A phenylalanine on one of the target's helices lies against the first two helices of the starting binder, its flat, nonpolar ring pressed among their side chains. The target is a DUF433 domain-containing protein from Cyanophyceae, possibly just one domain of it, and the design is a 78-residue, three-helix minibinder.

Target sequence: MSRTQVSTEHISINPEIRFGKPCITGTRIAVIDIVNCYLNLSESLEDIAKDYNLSLASVHAAMAYYYDHREELEIRRAEGEAFAQDFAKNNPSLLQEKLRNLKGE

Starting binder: MSEKLTAEEVLEELLEVVEQAAEEYPEDDEKVWDVIDYFLEQVEEEIPDIFRDFYKVVARFSNAPAYEIVEAIRELLE

The predicted pose of the binder on its target:
Amino acid sequence: MSRTQVSTEHISINPEIRFGKPCITGTRIAVIDIVNCYLNLSESLEDIAKDYNLSLASVHAAMAYYYDHREELEIRRAEGEAFAQDFAKNNPSLLQEKLRNLKGE
Amino acid sequence: MSEKLTAEEVLEELLEVVEQAAEEYPEDDEKVWDVIDYFLEQVEEEIPDIFRDFYKVVARFSNAPAYEIVEAIRELLE
Repeated sequence: MSRTQVSTEHISINPEIRFGKPCITGTRIAVIDIVNCYLNLSESLEDIAKDYNLSLASVHAAMAYYYDHREELEIRRAEGEAFAQDFAKNNPSLLQEKLRNLKGE
Repeated sequence: MSEKLTAEEVLEELLEVVEQAAEEYPEDDEKVWDVIDYFLEQVEEEIPDIFRDFYKVVARFSNAPAYEIVEAIRELLE
């Protein structure tokens, strides 16, 4: 027997927020931001929830949403990065030079 | 020896980049945010301890315009 979904809405898409990236409802915290903290920075989901002042349920919902939409979210991330890389190429900065030096050519 | 970035140096340079983007796109906060996200991710990759806390401070300003992020960075520098 299937059940009606009983989840509260934790993730929403608003075209006026973060270019329509999926975000925690009522915030500008994107699903991909939470994913970065968890997967790339190795933070616990509990610490992420505390640091962002979010419920643990919302943080877990973000991870679930990411795994359900992984390919799409990574494509959108790449599109935003391409825009910003073009901006950086056309607007050189000392920050870019310093970051390149940290990578150790 | 290779130079090592301090948190303050990184934040000051990040502030300049964000201000430059805000000048280029004064009526498009979303484009300024794309630039912020890009540079934050690059800084987090290279100096993660510094920007883990900063990234979370930025999130406290949900729905905030990009200029409020600039002010948040300035507060961290003080």

All structures and binding changes here are computed, and none is measured in a lab. Each mutant carries one or more swaps in the binder and is compared with the parent, the best design so far. Residues belong to the binder unless marked as the target's.

## Mutant 1

E46, in helix 2, lies against the target's L99 and K103. Is E46Y predicted to bind more strongly than the starting design?

Result: Yes, the prediction is stronger, and this mutant becomes the parent. Y46 touches target L99 and L102. An aromatic ring probably suits these leucines better than a charged carboxylate does.

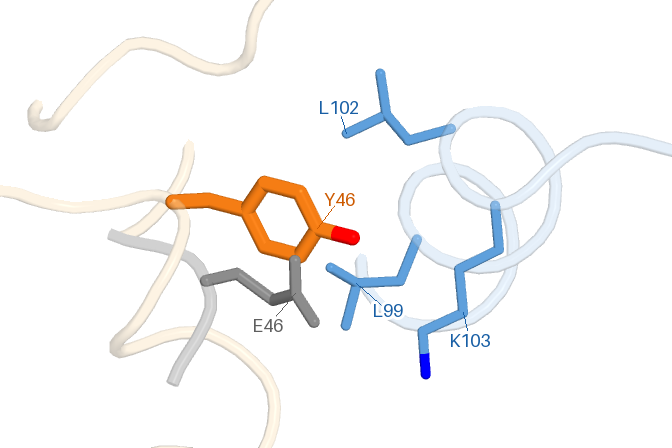
E46Y near target L99, L102 and K103, with the old side chain gray, the new one orange and target residues blue. Each close-up shows one of several predicted models, with close polar atoms joined by dashes; some don't hold up in repeat predictions, and the text doesn't count them.

## Mutant 2

D28V changes a loop residue with no steady target contact, and Y38R removes a helix 2 ring resting on target A84 and Q85. Does the pair damage modelled binding?

Result: It does; predicted binding suffers badly, and the parent stays. No reliable pose emerges, so the new contacts are unknown. Trading a packed ring for a flexible, charged chain is a plausible cause, though D28V may share the blame.

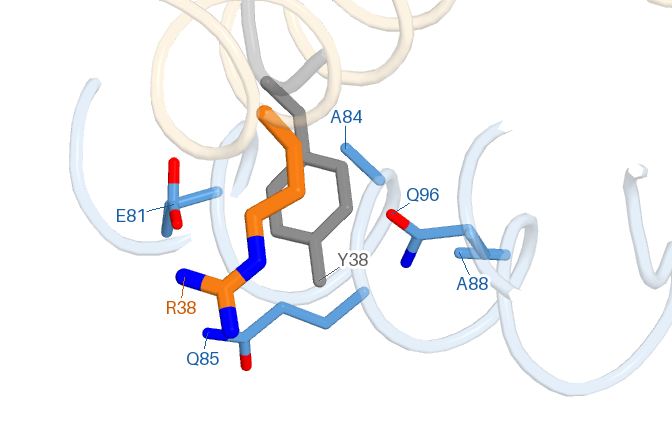
Y38R, laid onto the parent's pose, near target E81, A84, Q85, A88 and Q96.

## Mutant 3

E27D and A64M fall in loops, E41K and E44Y in helix 2. None of the old residues touches the target steadily. Is this mutant predicted to improve on the parent?

Result: Yes, it is a predicted improvement, and all four swaps carry forward. Y44 lies against target L41 and hydrogen-bonds to its backbone, while M64 makes a backbone hydrogen bond to target R28. K41 grazes target N36, R77 and E81, and D27 stays clear. The added contacts may help, as may a positive charge near the target's E81, but no swap is isolated.

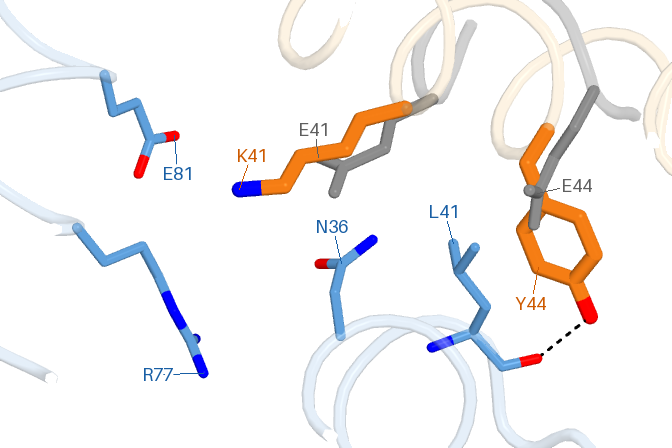
E41K and E44Y near target N36, L41, R77 and E81.

## Mutant 4

E30, in helix 2, rests on target F19, and the loop residue P65 brushes target R28. With E30W and P65W, does the modelled binder hold on any differently?

Result: Yes, its predicted hold weakens, so the parent stays. W30 still meets target F19, but W65 finds no steady partner, and Y44 loses its hydrogen bond to target L41. The bulky rings seem to add little, and either could be responsible.

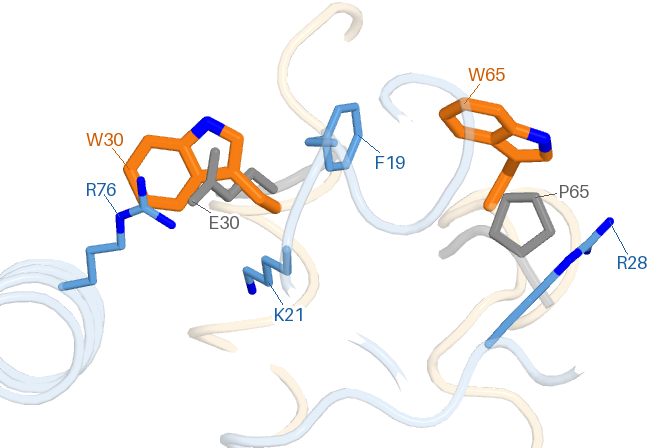
E30W and P65W near target F19, K21, R28 and R76.

## Mutant 5

E3L changes a loop residue grazing target L102 and E105, while A59V enlarges a helix 3 residue touching target Y52. Is this mutant expected to be the stronger binder?

Result: Yes, it is predicted to be stronger and becomes the parent. L3 settles against target L102, although V59 has no steady contact and Y44's hydrogen bond to target L41 is lost. Pairing leucine with leucine may explain the gain, but the two swaps are not separated.

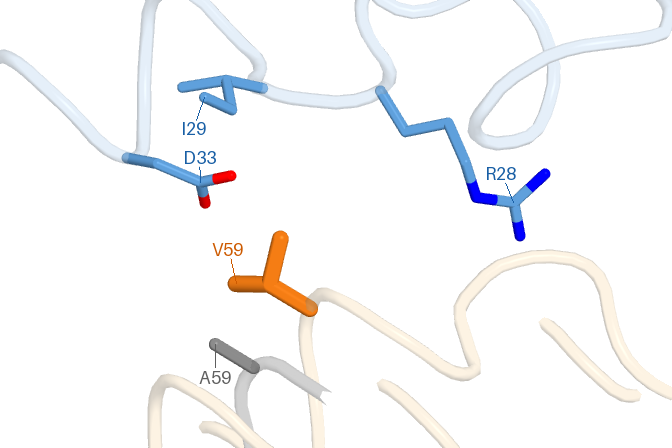
A59V near target R28, I29 and D33.

## Mutant 6

In helix 2, F39 sits against target L95 and Q42 just reaches target L99. Do F39I and Q42R harm predicted binding?

Result: They do; computed binding falls sharply, and neither is kept. I39 only grazes target L95, R42 only grazes target L99, and E13 loses a hydrogen bond to the backbone of target L95. Isoleucine is nonpolar but shorter, so it probably cannot fill the ring's space. The arginine may also contribute.

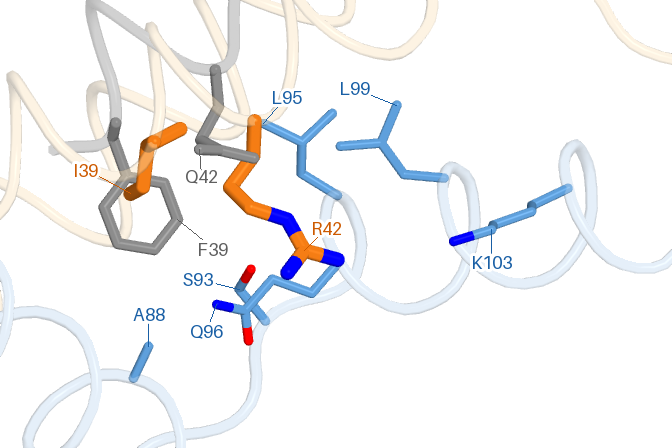
F39I and Q42R near target L95, Q96, L99 and K103.

## Mutant 7

K41E reverses a charge that brushes target N36 and N40. Helix 3 receives Y55F, V59A and S62T: Y55 touches target C37, V59 has no steady partner, and S62 grazes target R28. Do these swaps improve the prediction?

Result: No, they are a predicted step backward and are dropped. Yet F55 adds target D51 and Y52, A59 meets the same pair, and T62 touches target I29, D33 and Y52. E41 hydrogen-bonds to target N40 but sits near the like charge of target E81. That repulsion may outweigh the extra packing, though any of the swaps could matter.

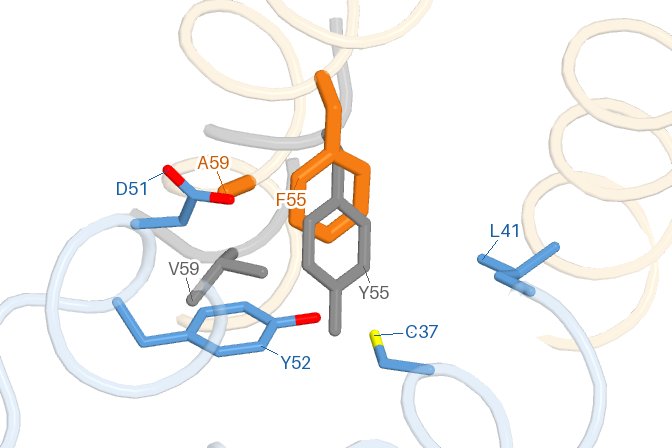
Y55F and V59A near target C37, L41, D51 and Y52.

## Mutant 8

This mutant combines L3Y, E30F, F39I and R60Y. L3 touches target L102, E30 touches target F19 and forms a salt bridge with target K21, F39 meets target L95, and R60 has no steady contact. Does the modelled grip change?

Result: Yes, the predicted grip is far weaker, with no dependable pose, and the parent stays. F39I recurs from mutant 6, which makes it a suspect, but E30F also removes a charge pair, so the cause remains open.

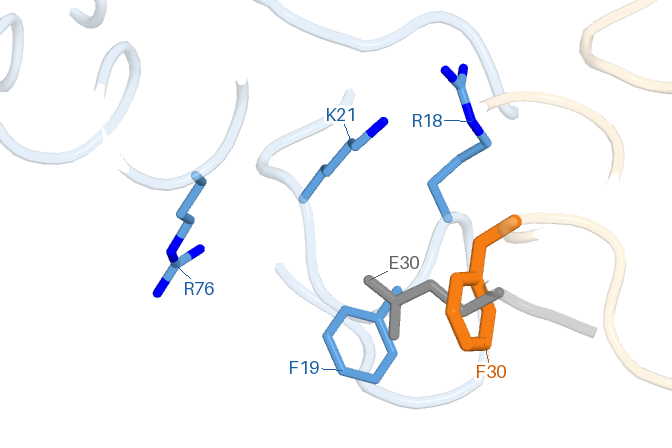
E30F near target R18, F19, K21 and R76.

## Mutant 9

E13, in helix 1, touches target L94 and L95 and hydrogen-bonds to the latter's backbone. K31, in helix 2, lies along target F83. Do E13I and K31Y give stronger predicted binding?

Result: No, it is predicted to be much weaker, and both are dropped. The new side chains keep the same neighbours, but isoleucine's cannot hydrogen-bond, and Y25 loses touch with target F87. Those losses may explain why two more hydrophobic residues fare poorly beside a nonpolar surface.

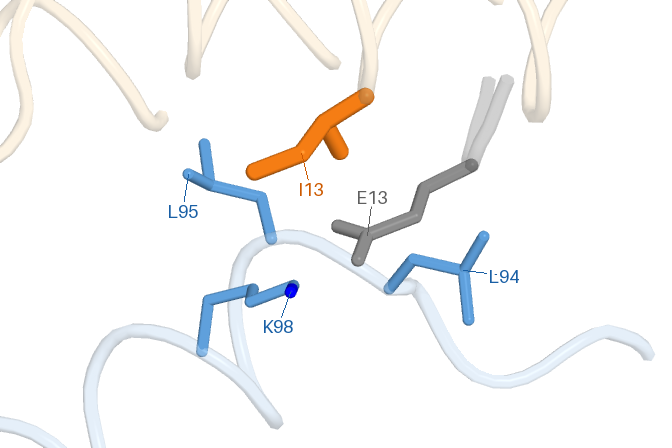
E13I near target L94, L95 and K98.

## Mutant 10

The loop residue N63 makes only glancing contact with target R28. Does N63Q damage computed binding?

Result: It doesn't; predicted binding is about the same, and the parent keeps N63. Q63 lies against target R28 and I29, with a backbone hydrogen bond to the arginine. The position seems to tolerate a longer amide, but the extra contacts bring no clear gain.

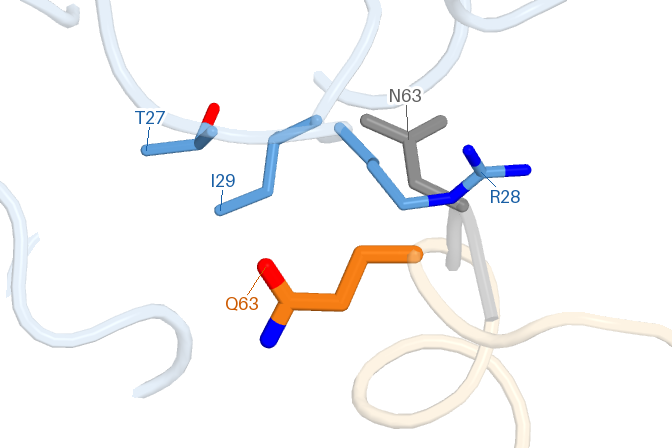
N63Q near target T27, R28 and I29.

## Mutant 11

E9F and F61E change residues in helices 1 and 3 that lack steady target contacts. E30Y replaces the partner of target F19 and K21, and K31R the lysine on target F83. Is an improvement predicted?

Result: No, the prediction is a step backward, so the parent stands. F9 reaches target L94, L95 and K98, and E61 brushes target R28. Y30 touches target F19 and R76 but cannot form the salt bridge, while R31 stays on target F83 close to the positive target R76. Poorer charge matching may cancel the new packing.

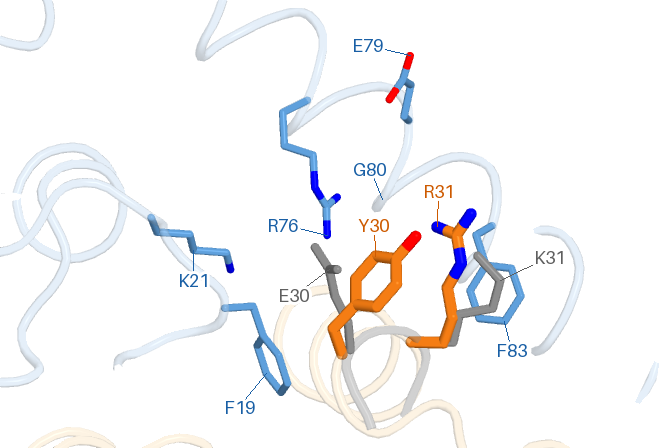
E30Y and K31R near target F19, K21, R76 and F83.

## Mutant 12

E30Y again replaces the glutamate beside target F19 and K21, now with R60H at a helix 3 position lacking steady contact. Does the binder hold on differently in the model?

Result: Yes, it is predicted to hold less well, and neither swap is kept. Y30 touches target F19 and K21 without a salt bridge, and H60 grazes target R28. Every mutant with a ring at position 30 has lost ground, suggesting that an acid suits this basic neighbourhood, although each carries other swaps.

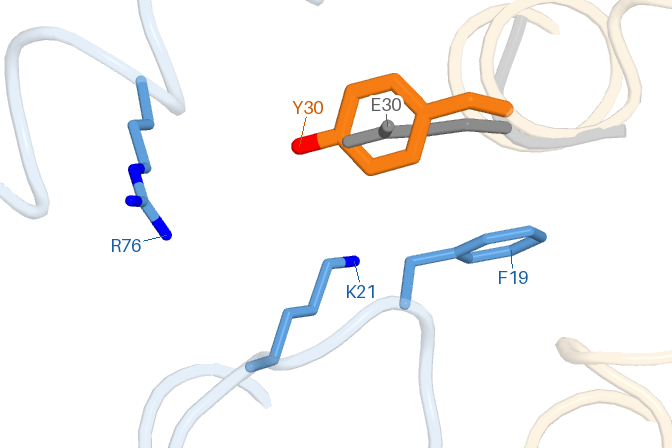
E30Y near target F19, K21 and R76.

## Mutant 13

V35, in helix 2, touches target F87, while P65 has no steady partner. Are V35I and P65T predicted to strengthen binding?

Result: Yes, computed binding is stronger, and this mutant becomes the parent. I35 spans target F83 and F87, and T65 rests on target R28. V17 and E24 also gain target F87, and Y38 gains target A88, though E13 loses its hydrogen bond. Isoleucine's extra carbon may fill the space by the rings, but threonine may share the credit.

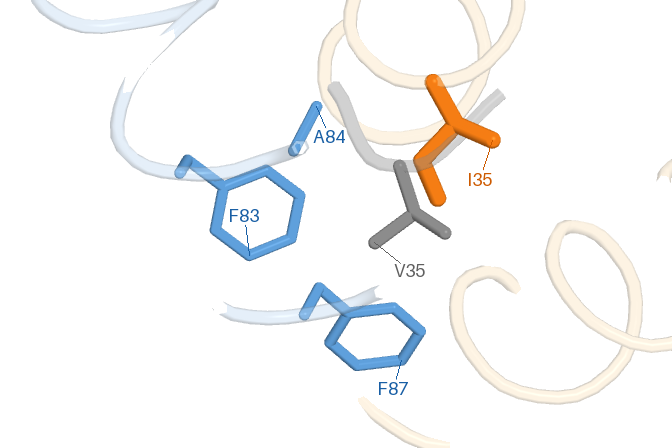
V35I near target F83, A84 and F87.

## Mutant 14

S2D changes a loop residue without steady contact, and D34E lengthens a helix 2 side chain lying against target G80. Does predicted binding suffer?

Result: It does, severely, and the parent stays. D2 finds no partner and E34 still touches target G80, but V17 and E24 lose target F87, and D28 loses target F19. The longer acid may push the helices out of place, though the local contacts hardly explain so large a drop.

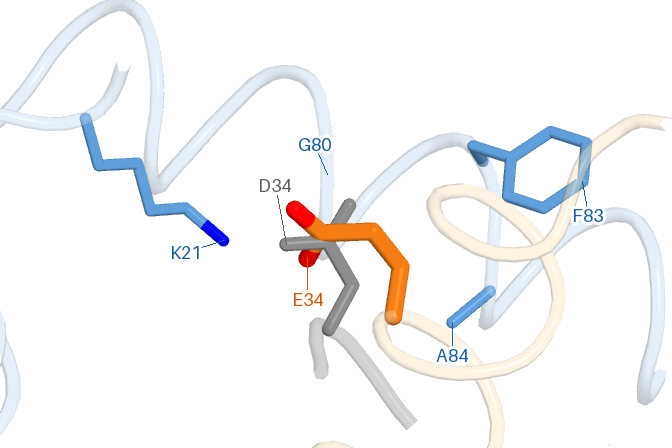
D34E near target K21, G80, F83 and A84.

## Mutant 15

In helix 3, F51 rests on target L41 and K56 forms a salt bridge with target D51. Do F51K and K56R make a better design in the prediction?

Result: No, they are a predicted setback and are dropped. K51 hydrogen-bonds to the backbone of target L41, and R56 only brushes target D51. L40 loses target L41, and V17 and E24 lose target F87. Gains elsewhere, including F39 on target A88 and Q96, apparently cannot replace the lost packing and charge pair.

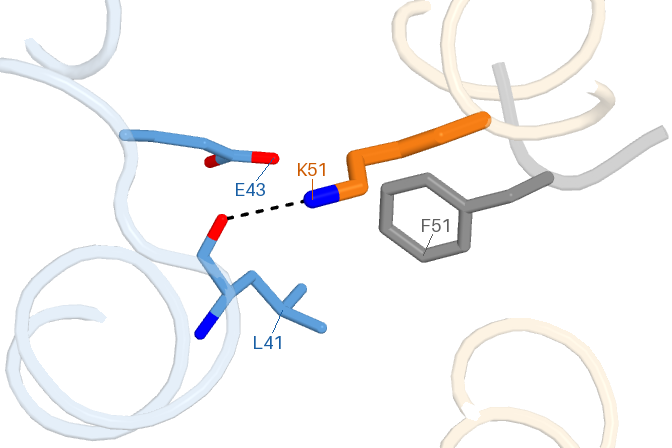
F51K near target L41 and E43.

## Mutant 16

Q20 and E24, in helix 1, both lie against target F87. With Q20K and E24Q, does the modelled hold change?

Result: Yes, the predicted hold is far weaker, and the parent stays. K20 hydrogen-bonds to the backbone of target P92, and Q24 to target N91. Both leave target F87, as does V17, and E30 loses its salt bridge with target R18. Exposed hydrogen bonds compete with water and are probably a poor exchange for covering the ring.

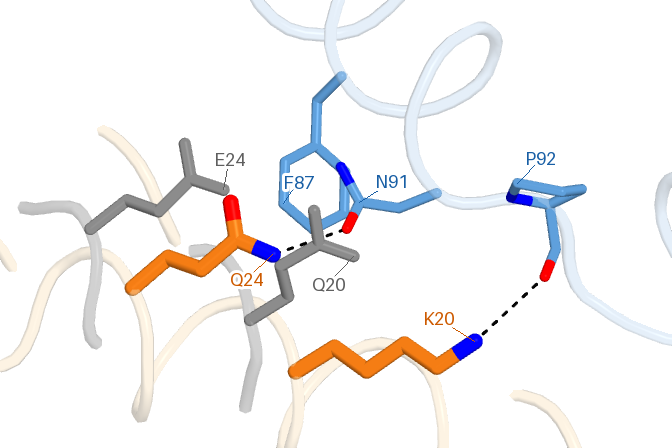
Q20K and E24Q near target F87, N91 and P92.

## What the predictions favor

The best design is mutant 13, which is predicted to bind far better than the start. It carries E3L, E27D, V35I, E41K, E44Y, E46Y, A59V, A64M and P65T.

Final binder: MSLKLTAEEVLEELLEVVEQAAEEYPDDDEKVWDIIDYFLKQVYEYIPDIFRDFYKVVVRFSNMTAYEIVEAIRELLE

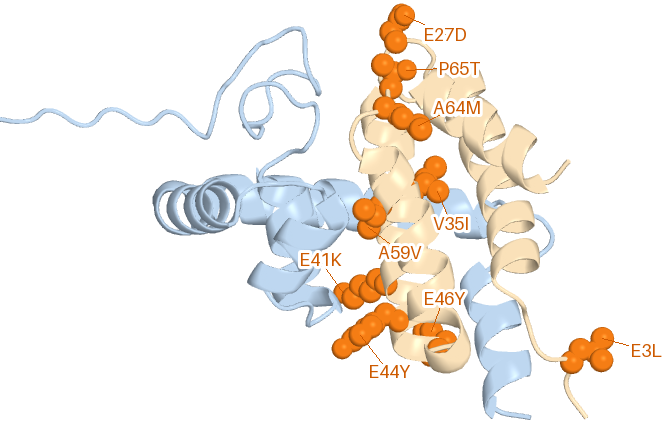
The final complex, with the target pale blue, the binder pale orange and side chains that differ from the start as orange spheres.

The predictions favor close cover of the target's F83 and F87, supplied by I35 and Y25 along with V17, Q20, A21, E24 and K31. They favor rings at positions 38, 39 and 46, facing target A84, L95 and L99 respectively, and at 44, 51 and 55, around target L41. Only E46Y earns its credit alone; the other preferences are inferred from grouped swaps and contacts.

Around this packing, the favored design matches charges: E30 with target R18 and K21, K41 with target E81, R52 with target E43, and K56 with target D51. The loop from N63 to T65 lies along target T27 and R28, using backbone hydrogen bonds.

The predictions argue against rings at position 30, an acid at 41, a smaller residue at 39, a longer one at 34, and positive charges replacing Y38 or F51. Above all, they favor keeping target F87 covered, even when new hydrogen bonds are on offer nearby.